A lysine in one of the target's cysteine-bearing loops sat at the centre of the starting antibody's heavy-chain contacts, ringed by aspartates and hydrogen-bond partners. The target was a Bacteroidales zinc finger of the kind found in FPG and IleRS, possibly one domain of a larger protein, and the binder was an Fv. Nothing was measured in the lab: all structures were predicted, and each effect was judged from the modelled interface.

Target: MTTTFENSKGYKVLTLSAAEIKVWVRAKVCDRCGRKISSSGFYVGAVNLMYCPDCYEEWHATAPEKQELQCPRENSHLAKANEYIAEGLSDIKSTKK

Starting Fv: VH: EVQLVQSGPELKKPGASVKVSCKASGYDFTDYYINWVRQAPGQGLEWMGWIDTDDGEPTYADDFKGRFVFSLDTSVSTAYLQISSLKAEDTAVYYCERFLGPENWGQGTLVTVSS VL: DIQVTQSPSSLSASVGDRVTITCITSTDPLFNVNWYQQKPGKVPKLLISGDFFLQPGVPSRFSGSGSGTDFTLTISSLQPEDVATYYCLQIEGFSQTFGQGTKVEIK

Numbering runs sequentially along each chain. Binder residues are marked HC (heavy chain) or LC (light chain), and unmarked residues are the target's. That lysine was K36.

## Trial 1: CDR-L1

The edits were LC P29->D, L30->F and F31->N. The proline had no steady contact, the phenylalanine lay against R26, and the leucine sat in a pocket including W24, Y43 and helix residues K80, A81 and Y84. With these edits made, predicted binding was better, and all were carried forward.

LC D29 formed a salt bridge with K80 and a hydrogen bond to Y84. LC F30 also reached V25, while LC N31 only grazed N48. An acid beside a lysine and a ring in an aromatic pocket could both have helped.

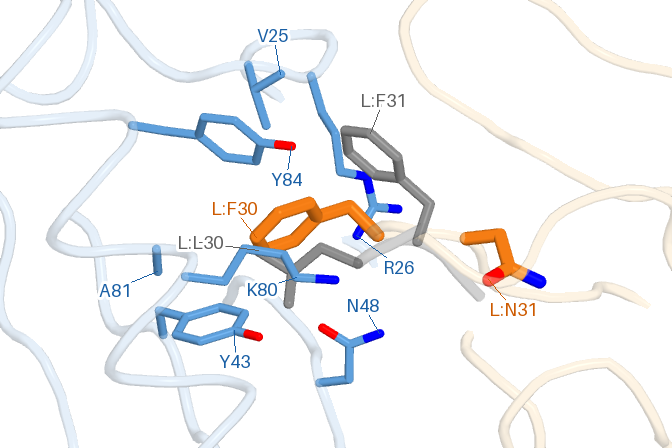
LC L30->F and F31->N near R26, Y43 and Y84, with old side chains gray, new ones orange and target residues blue. Dashes in these pictures mark polar contacts in a single prediction; the text counts only contacts that most of the models share.

## Trial 2: HC 33, HC 53, LC 52

HC Y33->L, HC T53->V and LC F52->S replaced, respectively, a ring against V29 and K36, a hydrogen-bond partner of K36, and a ring against V47 and L49. The computed result was much weaker binding than for the best design so far.

HC L33 kept the tyrosine's contacts, but HC V53 and LC S52 held none. Losing the threonine hydroxyl and the cover over a hydrophobic patch probably explained the drop.

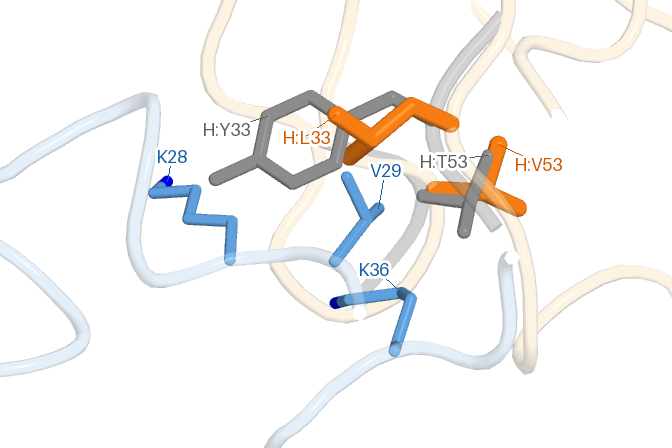
HC Y33->L and T53->V near V29 and K36, with the old binder laid onto the new pose.

## Trial 3: HC 53, HC 101, LC 32

HC T53->P and G101->S came with LC N32->Q. The threonine had bonded to K36, the glycine had brushed C33, and the asparagine had rested on L49. The thing to know about this set is that it weakened the predicted interaction.

HC S101 met C33, and LC Q32 hydrogen-bonded to R26 and D31. However, K36 again lost its bonds to HC 53 and the HC T30 backbone, which may have outweighed those gains.

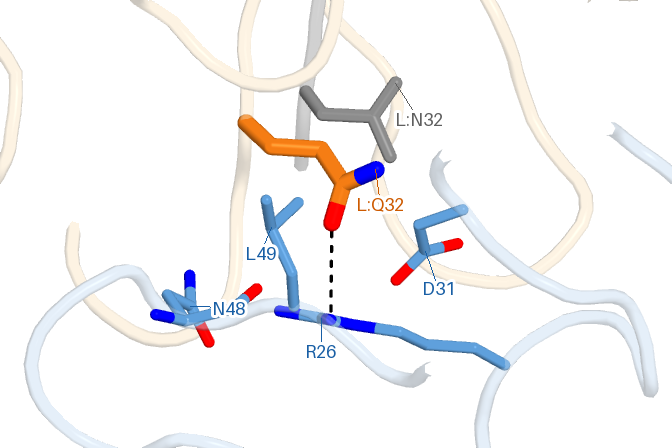
LC N32->Q near R26, D31, N48 and L49.

## Trial 4: HC 30, 33, 99

HC T30->R, Y33->L and F99->W changed a residue whose backbone bonded to K36, the ring against V29 and K36, and a ring on G34. With these in place, binding was expected to be comparable, so they were not kept.

HC R30 retained the backbone bond, which needs no particular side chain, and HC W99 only skimmed V29 and G34. HC L33 again kept its contacts, making it an unlikely culprit in trial 2.

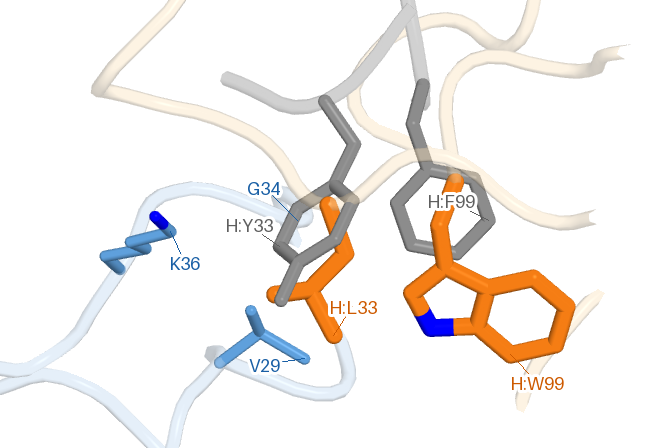
HC Y33->L and F99->W near V29, G34 and K36.

## Trial 5: HC 30, 32, 101

The edits were HC T30->K, Y32->D and G101->T, at the backbone bond to K36, a ring lying over G34 and R35, and the glycine beside C33. The calculation gave far weaker binding.

The pose shifted. HC T101 gained a backbone bond with G34, but HC K30 and D32 hardly reached K36, which lost several hydrogen bonds. The tyrosine's flat face may have been what seated the heavy chain on this loop.

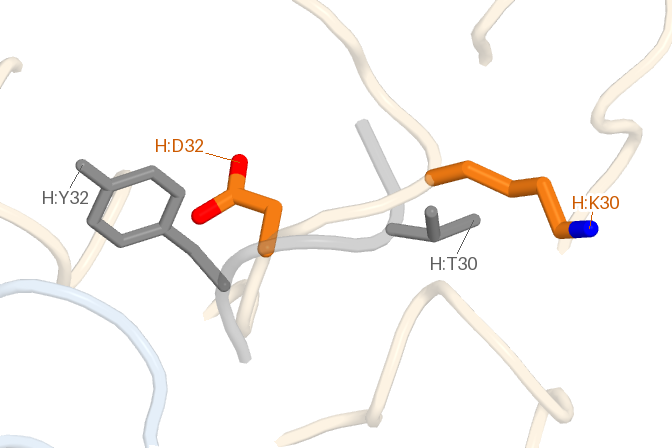
HC Y32->D and T30->K, with the old binder laid onto the new pose and no target residue close enough to draw.

## Trial 6: HC 32, LC 52, LC 91

HC Y32->D and LC F52->V removed the rings on G34 and R35 and on V47 and L49, while LC I91->D changed a residue without steady contact. Together they weakened the modelled interaction.

The pose moved again. HC D32 made a backbone bond to K36 and LC D91 touched R26, but LC V52 contacted nothing steadily. Either missing ring could have been responsible.

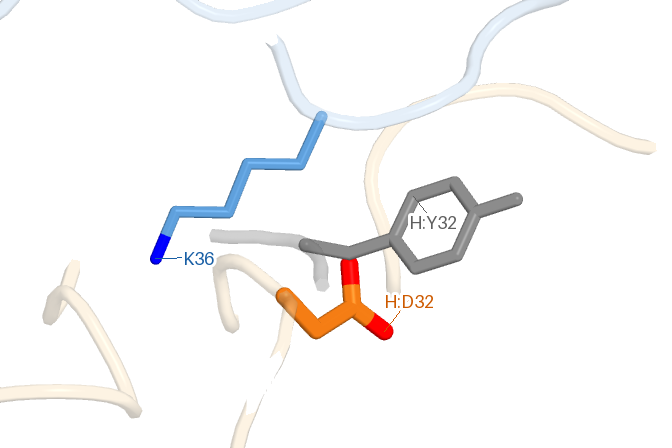
HC Y32->D near K36, with the old binder laid onto the new pose.

## Trial 7: HC 33, LC 29, LC 30

HC Y33->F took the hydroxyl from the ring on V29 and K36. LC D29->T replaced the partner of K80 and Y84, and LC F30->I the pocket residue. Once these were made, binding was likely to be poorer.

HC F33 added K28 to its contacts. LC T29 lost the salt bridge, and LC I30 reached H77 but stopped packing against V25, R26 and Y43. The lost charge and altered pocket fit were the likelier costs.

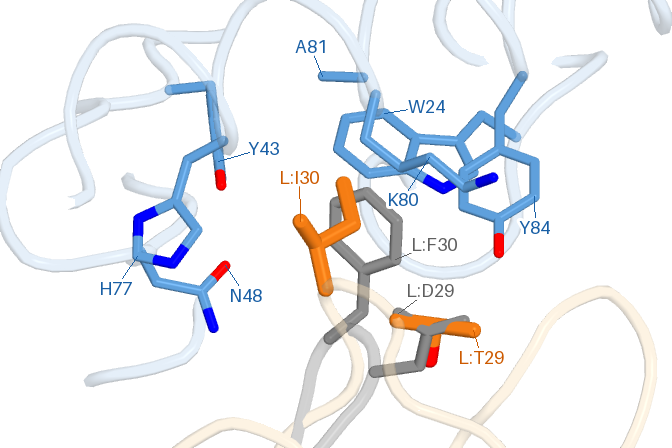
LC F30->I and D29->T near W24, Y43, K80 and Y84.

## Trial 8: HC 33, LC 91, LC 94

HC Y33->N and LC F94->M replaced rings on V29 and K36 and on R26 and A27, alongside LC I91->F at a non-contacting position. Computed binding was essentially unaltered, and the edits were dropped.

HC N33 hydrogen-bonded to K36, and LC F91 settled against R26 while LC M94 made only glancing contact. The gains and losses may have cancelled.

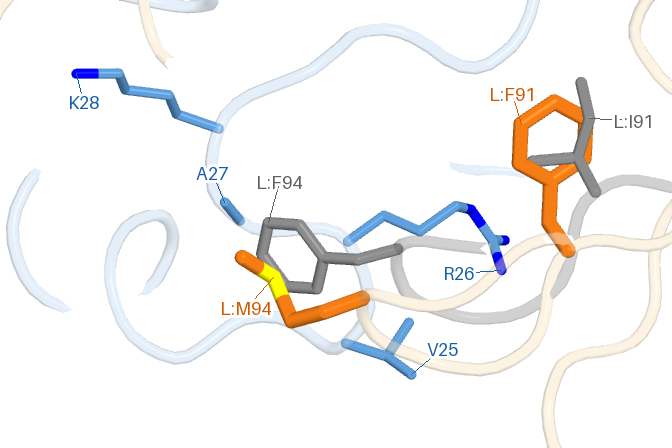
LC F94->M and I91->F near V25, R26 and A27.

## Trial 9: HC 33, LC 50, LC 53

HC Y33->H changed the ring on V29 and K36, LC G50->P a glycine backbone-bonded to D31, and LC F53->I a ring touching R32, Y51 and W59. Their net effect was a weaker predicted interaction.

HC H33 bonded to the A27 backbone, and LC I53 kept only R32. LC P50 touched L49, but proline has no backbone NH, and the D31 bond vanished. LC F52 also left V47 and L49, suggesting that the proline disturbed CDR-L2.

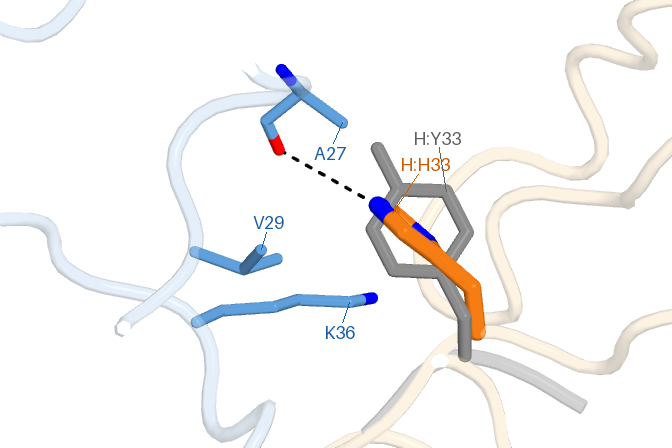
HC Y33->H near A27, V29 and K36.

## Trial 10: LC 32, 53, 94

The edits were LC N32->I, F53->R and F94->R. The old residues had touched, in turn, L49; R32, Y51 and W59; and R26 and A27. With this set, binding was predicted to improve, and it became the best design so far.

LC I32 spanned R26, D31 and L49, and LC D29 gained a salt bridge with R73. LC R53 and R94 lay against R32 and R26 despite their like charges, so the isoleucine's broader packing was the easier explanation.

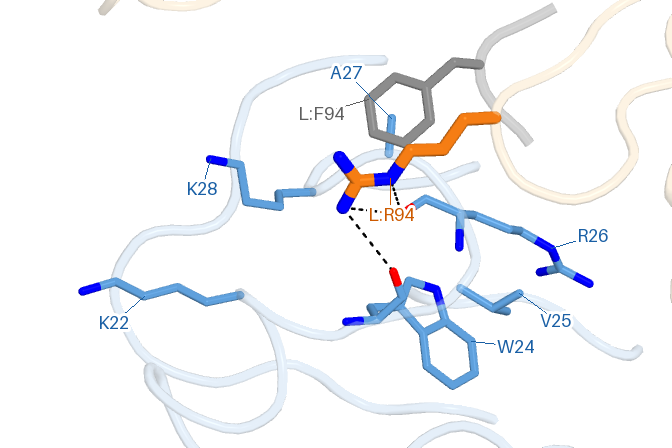
LC F94->R near V25, R26 and A27.

## Trial 11: HC 33, 57, 102

HC Y33->N replaced the ring now touching A27, V29 and K36, while HC E57->K and P102->S changed residues without steady contacts. Modelled binding came out about the same, and nothing was kept.

HC N33 again bonded to K36, apparently a fair exchange for the ring's packing. The other two stayed clear of the target.

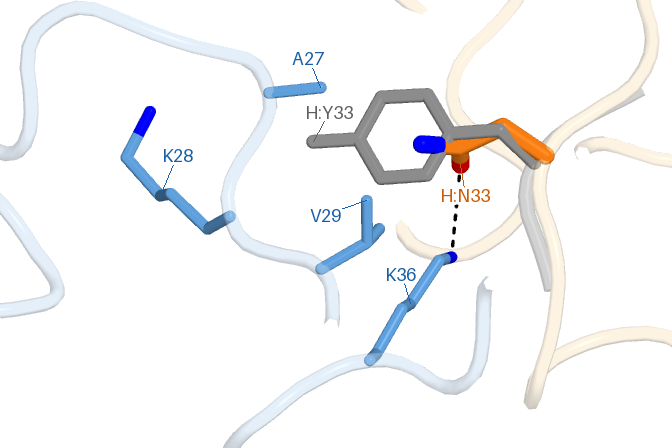
HC Y33->N near A27, V29 and K36.

## Trial 12: HC 30, LC 32, LC 94

HC T30->S came with LC I32->R and R94->K. The threonine's backbone had held K36, the isoleucine had spanned R26, D31 and L49, and the arginine had touched R26. These edits weakened the predicted interaction.

HC S30 and LC K94 preserved their contacts, but LC R32 retained only L49. A long, positive side chain probably fitted badly beside R26.

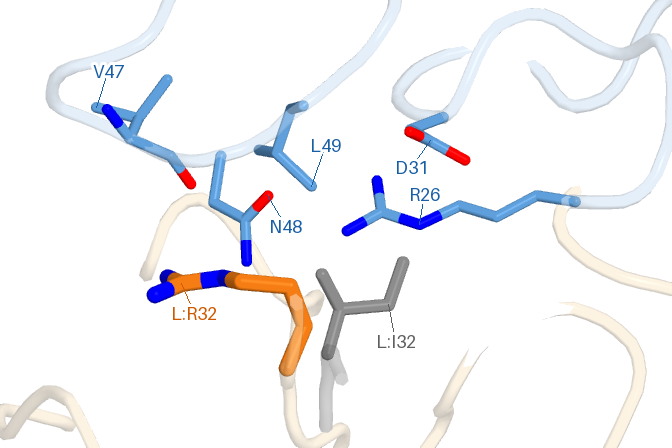
LC I32->R near R26, D31 and L49.

## Trial 13: HC 54, LC 53, LC 93

HC D54->Q removed an acid paired with K36, LC R53->D replaced the arginine against R32, and LC G93->W enlarged a glycine skirting V25, R26 and A27. With all three, binding was expected to be much poorer.

HC Q54 offered K36 only a hydrogen bond, and the HC T53 bond disappeared. LC D53 scarcely reached R32 despite its opposite charge. LC W93 met V25 and Y84, but may have crowded the neighbouring CDR-L1.

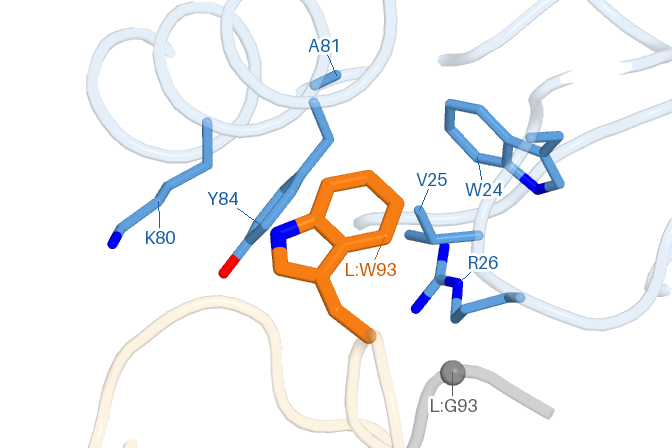
LC G93->W near V25, R26 and Y84.

## Trial 14: HC 99, LC 53, LC 94

HC F99->Y, LC R53->F and LC R94->D altered residues resting on V29, R32 and R26, respectively. The computation showed no real change in binding, so the best design so far stood.

HC Y99 stayed on V29, LC F53 regained Y51 and W59, and LC D94 merely brushed V25. Neither arginine seemed essential, which pointed toward LC I32 as the useful part of trial 10.

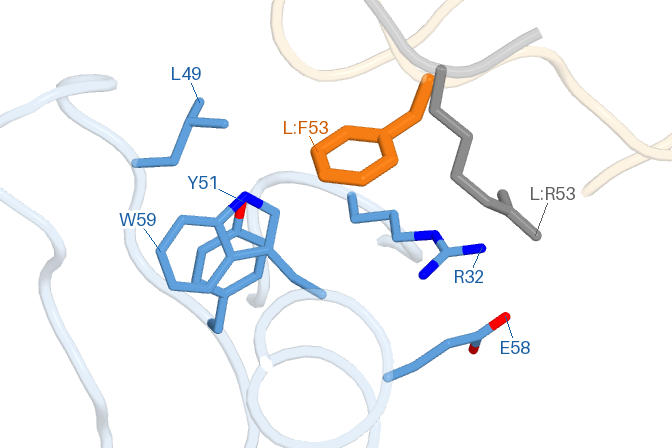
LC R53->F near R32, L49, Y51 and W59.

## Trial 15: HC 33, LC 32, LC 95

The edits were HC Y33->N, at the ring on A27, V29 and K36; LC I32->L, against R26, D31 and L49; and LC S95->L, which had no steady contact. They strengthened the predicted interaction and were carried forward.

HC N33 bonded to K36, LC L32 added N48, and HC D54 gained a salt bridge with K28. LC L95 stayed off the target. Since HC N33 had appeared in two neutral trials, leucine's shape at LC 32 was a plausible contributor, though it was never tested alone.

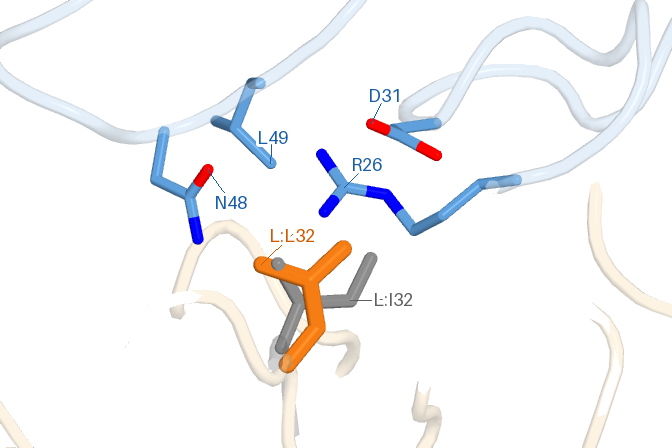
LC I32->L near R26, D31, N48 and L49.

## Trial 16: HC 32, HC 52, LC 51

HC Y32->N replaced the ring over G34 and R35, HC D52->N an acid bridging K28 and K36, and LC D51->Y a residue against L49. When these were made, predicted binding was poorer.

LC Y51 added a hydrogen bond to N48, but HC N32 left G34 and R35, and HC N52 traded its salt bridges for hydrogen bonds to K28 and the K22 backbone. The pose shifted, as it had whenever HC Y32 was replaced, although the lost charge may also have mattered.

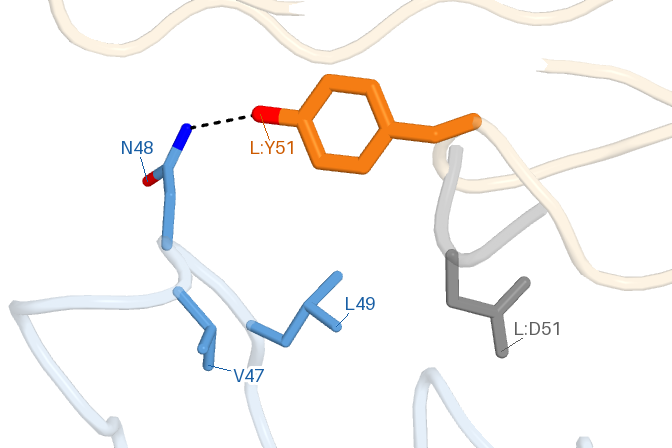
LC D51->Y near V47, N48 and L49, with the old binder laid onto the new pose.

## Trial 17: HC 31, LC 32, LC 93

HC D31->R reversed a charge paired with R35. LC L32->I changed the residue spanning R26, D31, N48 and L49, and LC G93->D the glycine near V25 and R26. Computed binding was weaker.

HC R31 kept its backbone bond with K36 but put a positive charge beside R35, and HC D54 lost its salt bridges. LC I32 let go of D31 and N48, while LC D93 added little. Repulsion along this basic loop was a likely cost.

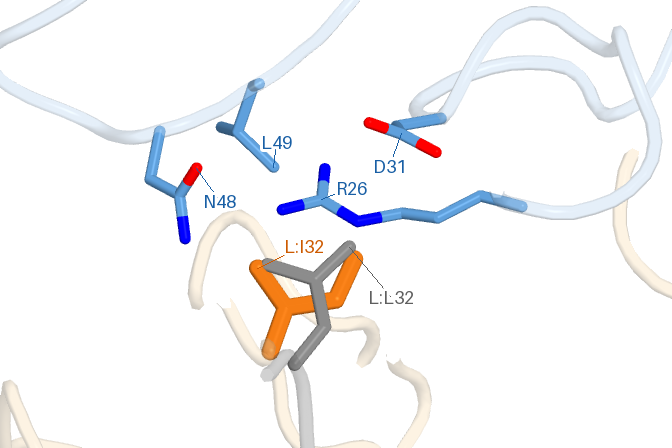
LC L32->I near R26, D31, N48 and L49.

## Trial 18: HC 101, LC 30, LC 93

HC G101->K and LC G93->Y enlarged glycines that had bonded to the C33 backbone and skirted V25 and R26. LC F30->G removed the ring spanning the pocket from W24 to Y84. The set greatly weakened the modelled interaction.

HC K101 rested on C33 without the backbone bond. LC Y93 reached V25 and Y84 and bonded to the R26 backbone, but LC G30 kept only a backbone bond to N48. The emptied pocket was probably the main loss.

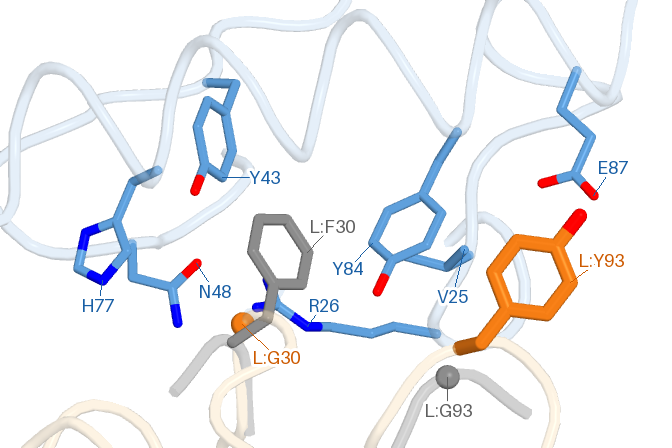
LC F30->G and G93->Y near V25, R26, Y43 and Y84.

## What the predictions favored

The overall best came from trial 15, with a confidently modelled interface and far better predicted binding than the start. It carried HC Y33->N and LC P29->D, L30->F, F31->N, N32->L, F53->R, F94->R and S95->L.

Final Fv: VH: EVQLVQSGPELKKPGASVKVSCKASGYDFTDYNINWVRQAPGQGLEWMGWIDTDDGEPTYADDFKGRFVFSLDTSVSTAYLQISSLKAEDTAVYYCERFLGPENWGQGTLVTVSS VL: DIQVTQSPSSLSASVGDRVTITCITSTDDFNLVNWYQQKPGKVPKLLISGDFRLQPGVPSRFSGSGSGTDFTLTISSLQPEDVATYYCLQIEGRLQTFGQGTKVEIK

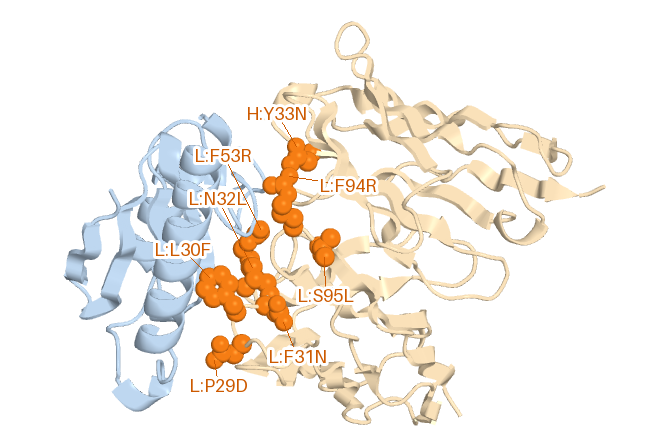
The final complex, with the target pale blue, the binder pale orange and side chains that differ from the start as orange spheres.

Edits always came in groups, so single-position preferences remained inferences. On the light chain, the predictions favored a large hydrophobic residue, best seen with phenylalanine, at LC 30 in the pocket lined by W24, Y43 and Y84. They also favored an acid at LC 29 near R73 and K80, and leucine at LC 32 between R26 and L49. On the heavy chain, they favored acids at HC 31, 52 and 54 facing R35, K28 and K36, threonine's hydroxyl at HC 53, and tyrosine at HC 32 over G34 and R35. HC 33, HC 99 and LC 94 were more tolerant.

The changes to avoid, by these predictions, were emptying the pocket, neutralizing or reversing those acids, shrinking HC Y32 or LC F52, placing arginine at LC 32, and replacing the glycines at HC 101, LC 50 and LC 93.